The binder covers one face of a helix, along with the loops around it, on a ThiS family protein from unclassified Methanoregulaceae. It is a nanobody, and its three binding loops are called CDR1, CDR2 and CDR3. Every structure and effect described here is computed, and none has been confirmed by experiment.

Target sequence: MKITVRMFGRFKQQFWDRKEVSVSEGATVMVALEEVISAFQEGRTTLFDDKGQVRNHIILMVNQKRISHAECGSVVLHDGDELAVLPPVAGG

Starting nanobody: QVQLQESGGGLVQAGGSLRLTCALSERISSFKAMGWFRQPPGKEREFVASLLSLTGYKHYTDSVKGRFTISRDNAENTLYLQMNSLKTEDTAVYYCAAAKKAVAPRAENYDYWGQGTQVTVSS

Residues are numbered sequentially along each chain, not by an antibody scheme. Each mutant is made from the working design, the best nanobody so far, and compared with it. At the outset, CDR2 lies across the target's Met30, Glu34 and Arg44, with CDR1 near Ser38 and CDR3 near Ser24.

What happens with T55W in CDR2 and A104F in CDR3?

Prediction: The pair is strongly disfavored by the calculation, which cannot place the nanobody reliably. The original Thr55 hydrogen-bonds to the target's Glu34 and Arg44 and rests against Phe48, while Ala104 only grazes the target. Tryptophan may be too large for that polar niche, though either substitution could be responsible.

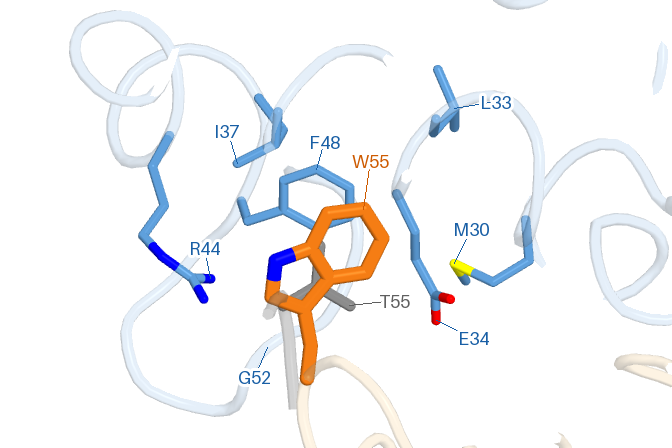
T55W is shown near target Glu34, Arg44 and Phe48, with the old side chain gray, the new one orange and target residues blue. In every panel, a dashed line is a polar contact in that particular model; a bond that most other predictions lack is treated as absent in the text.

How do L52V, G56D and Y57F fare together in CDR2?

Prediction: They come out far behind, with no dependable binding position. Leu52 and Tyr57 both normally touch the target's Met30, and Gly56 sits near its Lys51 and Gly52. The mutant shortens one side chain, strips a hydroxyl from another and replaces a flexible glycine with an acid, effects that cannot be separated here.

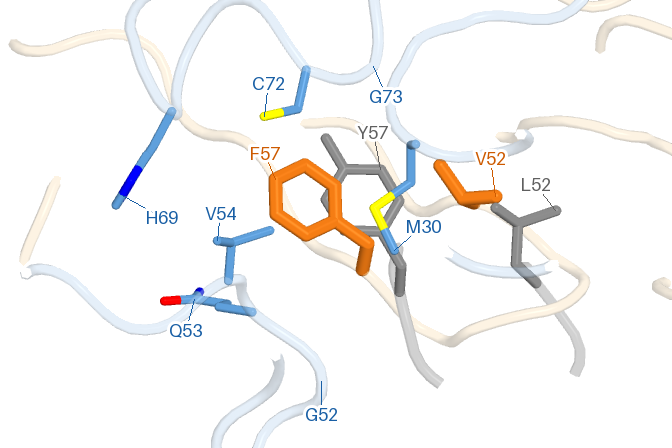
Y57F and L52V are shown with target Met30, Gln53 and Gly73.

What does K32S do in CDR1?

Prediction: Predicted affinity is much lower. Lys32 hydrogen-bonds to the target's Ser38, whereas serine loses that bond and only brushes Glu34. CDR2 also loses contacts with target Arg44, Gln53 and Gly73, suggesting that the long lysine helps hold the whole nanobody in position.

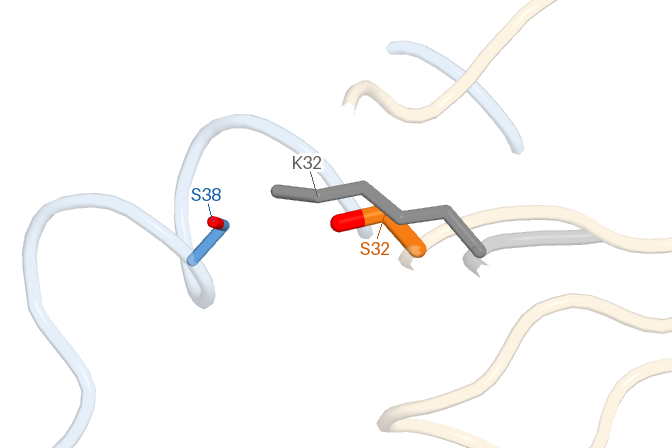
K32S is shown beside target Ser38.

What follows from L52A in CDR2 with A102G in CDR3?

Prediction: This is a large predicted loss, and the arrangement of the complex becomes uncertain. Leu52 covers the target's Met30, Val31 and Glu34, and Ala102 touches Glu34 while making a backbone hydrogen bond to Ser24. Trimming both may leave too little surface against the helix, and glycine could also loosen CDR3.

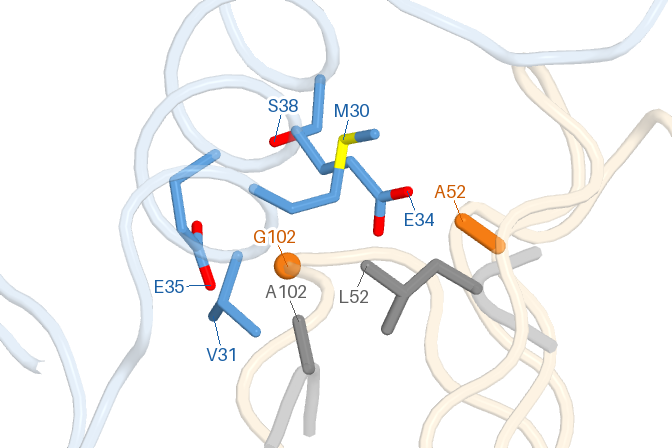
L52A and A102G are shown with target Met30, Val31 and Glu34.

How does V103I in CDR3 compare?

Prediction: It is predicted to be very damaging, leaving no trustworthy model of the complex. Val103 has only slight contact with the target's Ser24 and Val31, and isoleucine adds just one carbon. The contacts do not explain so large an effect.

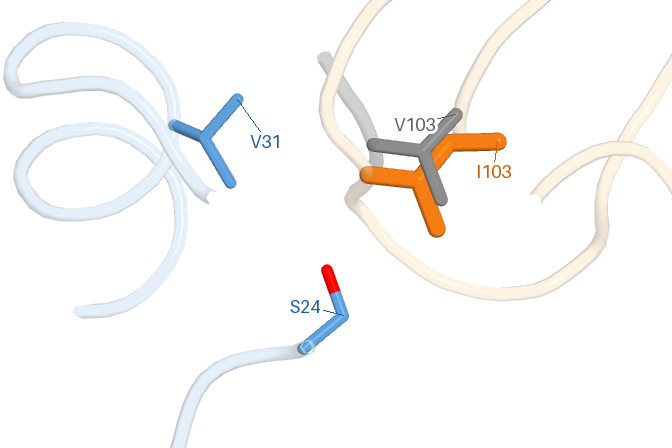
V103I is shown near target Ser24 and Val31.

What about Y57F in CDR2 with R106W in CDR3?

Prediction: The calculation strongly disfavors this mutant. Phe57 keeps the tyrosine's contacts with target Met30, Gln53 and Gly73. Trp106 settles against target Thr28 and Val76, where arginine skirted Glu25 and Gly26, but the binder's Thr55 loses its backbone hydrogen bond to target Arg44. That loss may matter, as may the missing hydroxyl or charge.

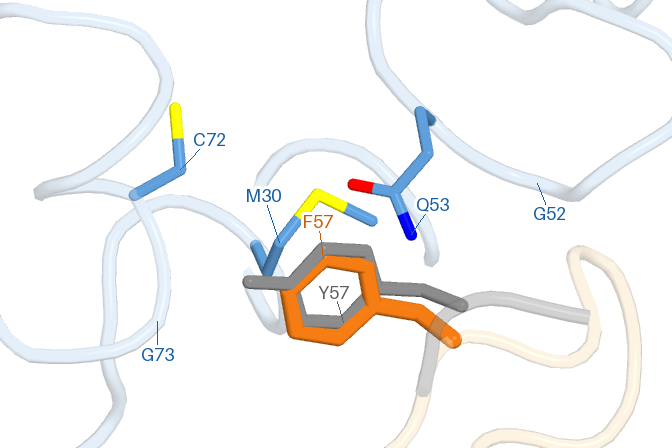
Y57F is shown with target Met30, Gln53 and Gly73.

How do L52Y and T55Y in CDR2 combine with A104L in CDR3?

Prediction: The mutant falls far behind in the prediction, and its placement is unreliable. All three side chains grow. Leu52 and Thr55 already lie against the target's Glu34, so two aromatic rings could crowd the helix, although a contribution from Leu104 cannot be excluded.

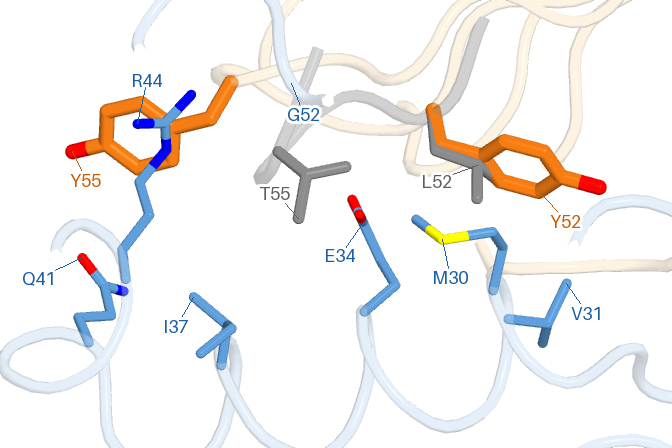
T55Y and L52Y are laid onto the working design's pose, near target Met30, Glu34 and Arg44.

What is the effect of L52A, L54F and T55S in CDR2?

Prediction: They are predicted to be tolerated, with little net change, and the working design stays. Ala52 gives up contact with target Met30 and Val31, while Phe54 keeps leucine's contacts and also reaches Gln41. Ser55 preserves threonine's hydrogen bonds. The binder gains contacts with target Glu35, including a salt bridge from Lys32, and loses those with Gly73. Gains and losses may cancel, and Leu52 is evidently replaceable in this setting.

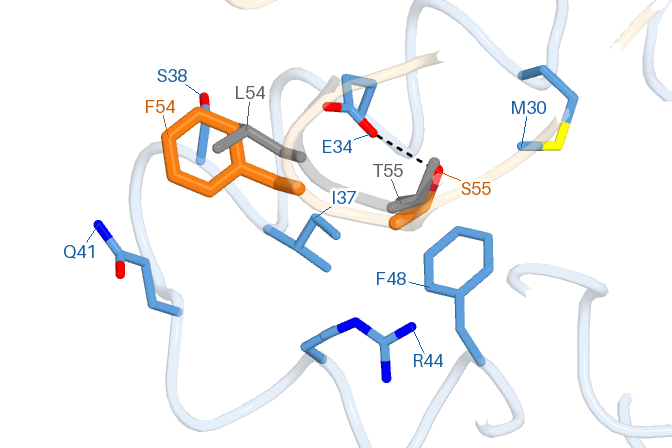
T55S and L54F are shown with target Glu34, Ile37, Gln41 and Arg44.

What does L54V do in CDR2?

Prediction: It comes out ahead and becomes the working design. Valine retains leucine's backbone hydrogen bonds to target Glu34 and Arg44, and its contacts with Glu34, Ile37 and Ser38. The binder's Thr55 now also touches target Ile37, and its Ala102 touches Glu35. The shorter side chain may let the loops sit closer to the helix.

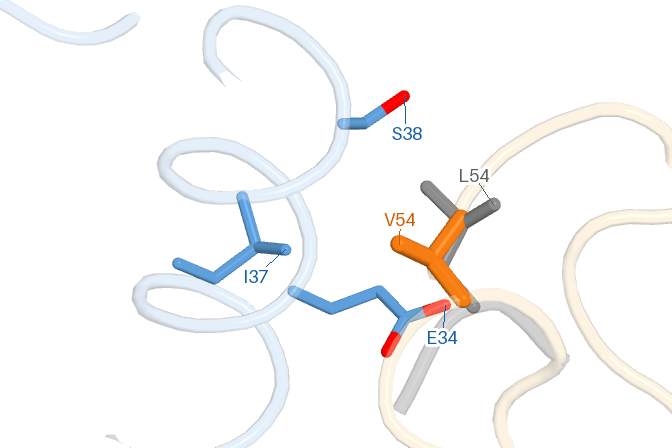
L54V is shown with target Glu34, Ile37 and Ser38.

How does V54T compare at the same position?

Prediction: Predicted affinity is about the same, so valine is kept. Threonine has a similar shape and the same backbone bonds, adds hydrogen bonds to target Glu34 and Ser38, and touches Ile37 and Gln41. The new bonds may simply repay the cost of taking a hydroxyl out of water.

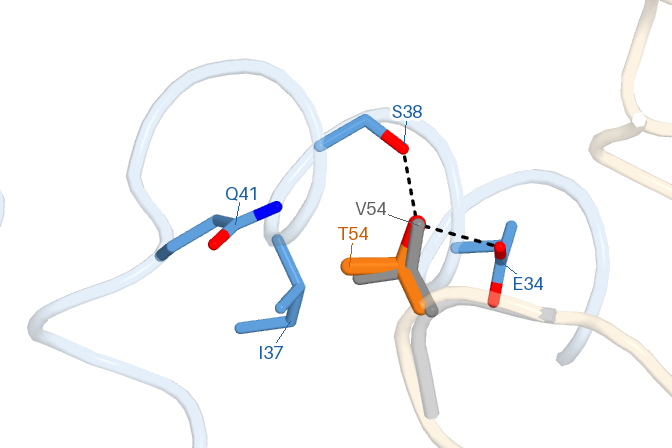
V54T is shown with target Glu34, Ile37, Ser38 and Gln41.

What comes of A33S in CDR1, S53N in CDR2 and P105L in CDR3?

Prediction: The result is a predicted gain, and all three enter the working design. Position 33 stays clear of the target, and Asn53 keeps serine's backbone hydrogen bond to Glu34. Leu105 meets the target's Thr28, whereas proline had no steady contact. CDR3 trades hydrogen bonds to target Ser24 and Gly26 for one from Asn109 to the Glu25 backbone. The binder's Ala102 also reaches target Val31, and its His59 reaches Ser74. Removing proline may let CDR3 resettle, but no substitution can be credited alone.

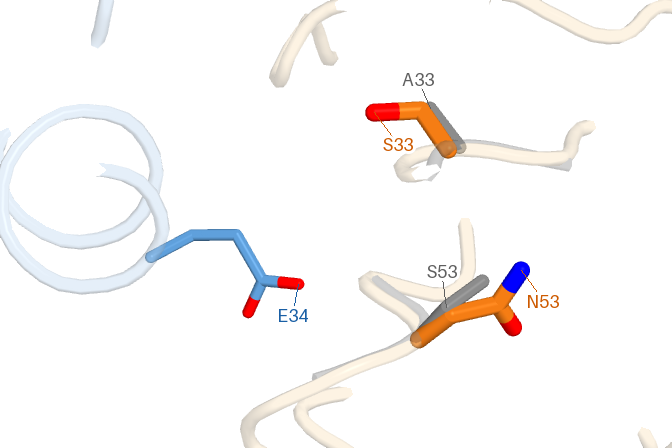
S53N and A33S are shown with target Glu34.

How do N53D, T55F and G56K fare in CDR2?

Prediction: Predicted affinity is far lower, and no convincing complex emerges. Asn53 and Thr55 both hydrogen-bond to the target's Glu34. Aspartate would bring a like charge near that acid, and phenylalanine has no hydroxyl to offer it. Lys56 could be repelled by target Arg44 and Lys51. Any of these might contribute.

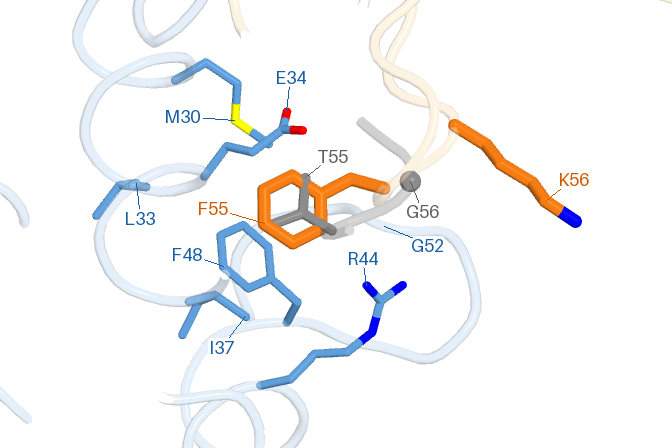
T55F and G56K are shown near target Glu34, Arg44 and Phe48.

What about T55Q in CDR2 with A104W and N109Y in CDR3?

Prediction: The set is strongly disfavored, with the nanobody's position left in doubt. Glutamine is polar but may be too long to reproduce Thr55's bond to target Glu34. Tryptophan adds bulk near target Thr28 and Val31, and tyrosine replaces the Asn109 that bonds to the Glu25 backbone. Their separate effects are unknown.

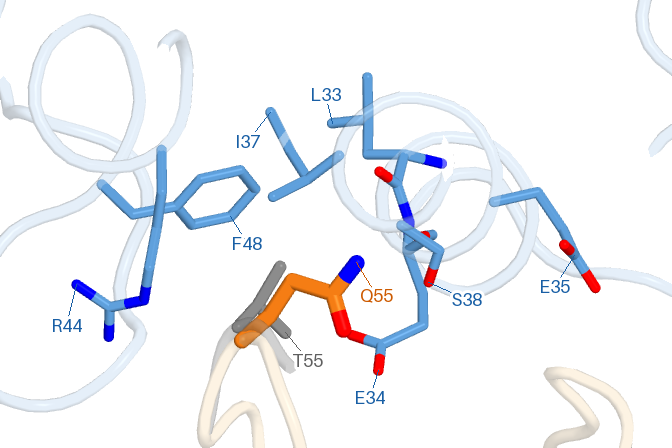
T55Q is laid onto the working design's pose, among target Glu34, Ile37, Arg44 and Phe48.

What happens with L52K and Y57G in CDR2 plus A104R in CDR3?

Prediction: The calculation gives a large loss and no reliable binding arrangement. Glycine removes the ring that lies against target Met30, Gln53 and Gly73. Lys52 and Arg104 introduce charges near the target's nonpolar Met30 and Val31. Together they plausibly spoil the cover over this patch.

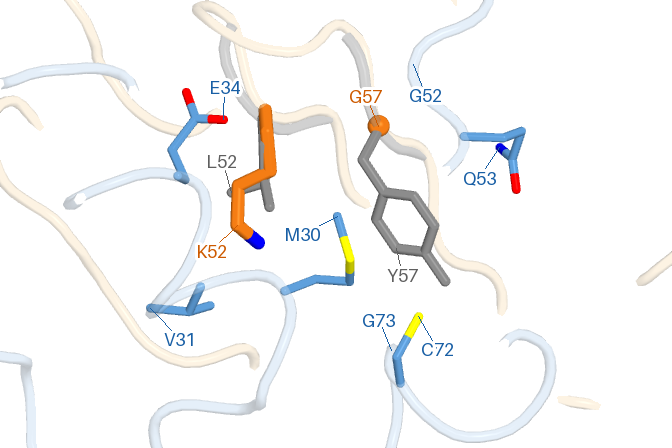
Y57G and L52K are laid onto the working design's pose, near target Met30, Glu34 and Gly73.

How do V103Q, L105F and R106K work together in CDR3?

Prediction: The mutant comes out behind in the prediction. Gln103 gains a hydrogen bond to target Ser24, and Phe105 keeps leucine's contact with Thr28, but Lys106 sits more loosely against Gly26 than arginine does. CDR2 also loses contacts with target Ile37 and Ser74, so the new bond may come at the expense of the wider fit.

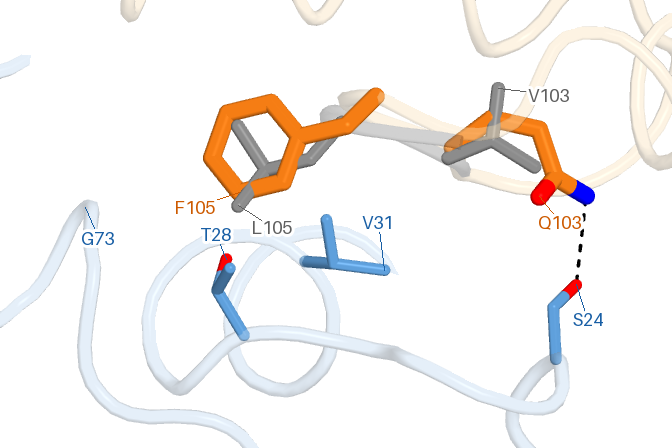
L105F and V103Q are shown with target Ser24, Thr28 and Val31.

What does L105F do by itself?

Prediction: It is predicted to be tolerated without a clear gain, and leucine stays. Either side chain rests against the target's Thr28. This points to V103Q, R106K or the combination as the source of the previous loss.

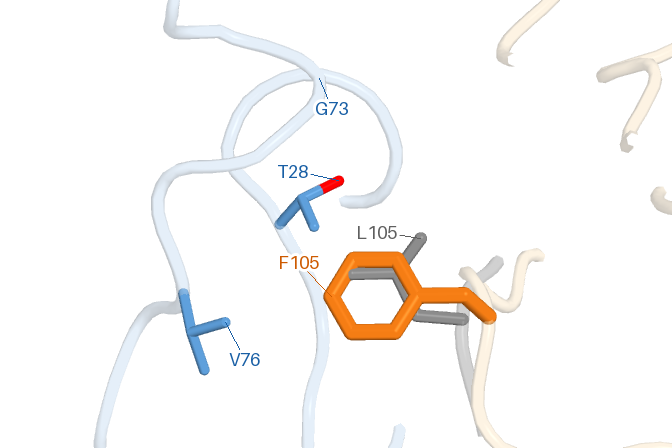
L105F is shown with target Thr28, Gly73 and Val76.

What follows from K32Y in CDR1, H59Y in CDR2 and V103L in CDR3?

Prediction: They are predicted to be highly damaging, and the complex is poorly defined. In the working design, Lys32 forms a salt bridge with target Glu35, which tyrosine cannot make. His59 lies against target Gly73 and Ser74, where a longer ring may not fit. Earlier losses with K32S and V103I make positions 32 and 103 both suspects.

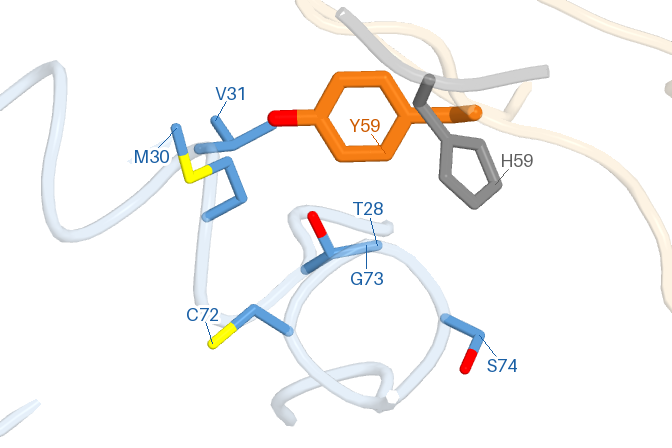
H59Y is shown with target Met30, Gly73 and Ser74.

How does L52R fare in CDR2?

Prediction: It falls far behind, with no credible placement on the target. Leu52 touches the target's Met30 and Glu34. Although arginine could in principle pair with glutamate, its long, charged side chain probably suits this partly nonpolar spot poorly.

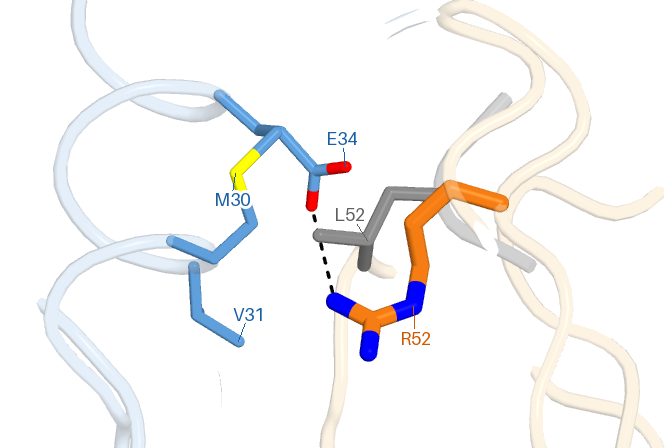
L52R is shown with target Met30, Val31 and Glu34.

What is the effect of T55S in CDR2 with A104S in CDR3?

Prediction: The pair is favored by the calculation, and both substitutions are kept. Ser55 retains the hydrogen bonds to target Glu34 and Arg44 and the contact with Phe48, while shedding threonine's nonpolar contacts with Glu34 and Ile37. Ser104 only grazes target Val31. Losing a methyl group may ease the fit at 55, but the contacts do not clearly explain the gain or assign it to either serine.

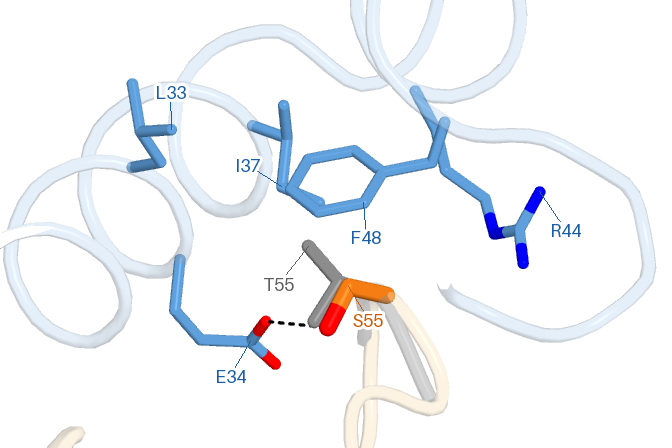
T55S is shown with target Glu34, Ile37, Arg44 and Phe48.

This last mutant is the best overall and is predicted to bind far better than the starting nanobody, with a confidently modelled interface. It carries A33S, S53N, L54V, T55S, A104S and P105L.

Final nanobody: QVQLQESGGGLVQAGGSLRLTCALSERISSFKSMGWFRQPPGKEREFVASLLNVSGYKHYTDSVKGRFTISRDNAENTLYLQMNSLKTEDTAVYYCAAAKKAVSLRAENYDYWGQGTQVTVSS

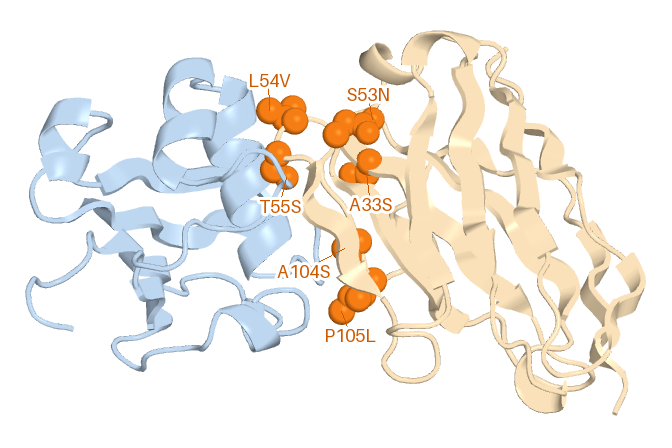
The final complex is shown with the target pale blue, the binder pale orange and the side chains that differ from the start as orange spheres.

The predictions favor a binder built around the target's Glu34 and Arg44, held by backbone hydrogen bonds from CDR2 positions 53 to 55. At binder position 54, compact valine or threonine suits the surface by target Ile37 and Ser38. At 55, a small hydroxyl side chain bonds to Glu34. Every mutant with a larger residue there fares badly, though each carries other substitutions too.

Around this core, the calculation favors Leu52 and Tyr57 over the target's Met30, His59 beside its Gly73 and Ser74, and Lys32 paired with its Glu35. In CDR3, the favored design keeps Ala102 against the helix, leucine at 105 against target Thr28 (phenylalanine does about as well), and Arg106 and Asn109 by target Gly26 and Glu25.

The clearest things to avoid are arginine at binder position 52, serine at 32 and even a slightly larger side chain such as isoleucine at 103. Bulk at 104 is also suspect, though never tested alone. Overall, the predictions favor compact side chains that preserve the CDR2 hydrogen bonds to Glu34 and Arg44.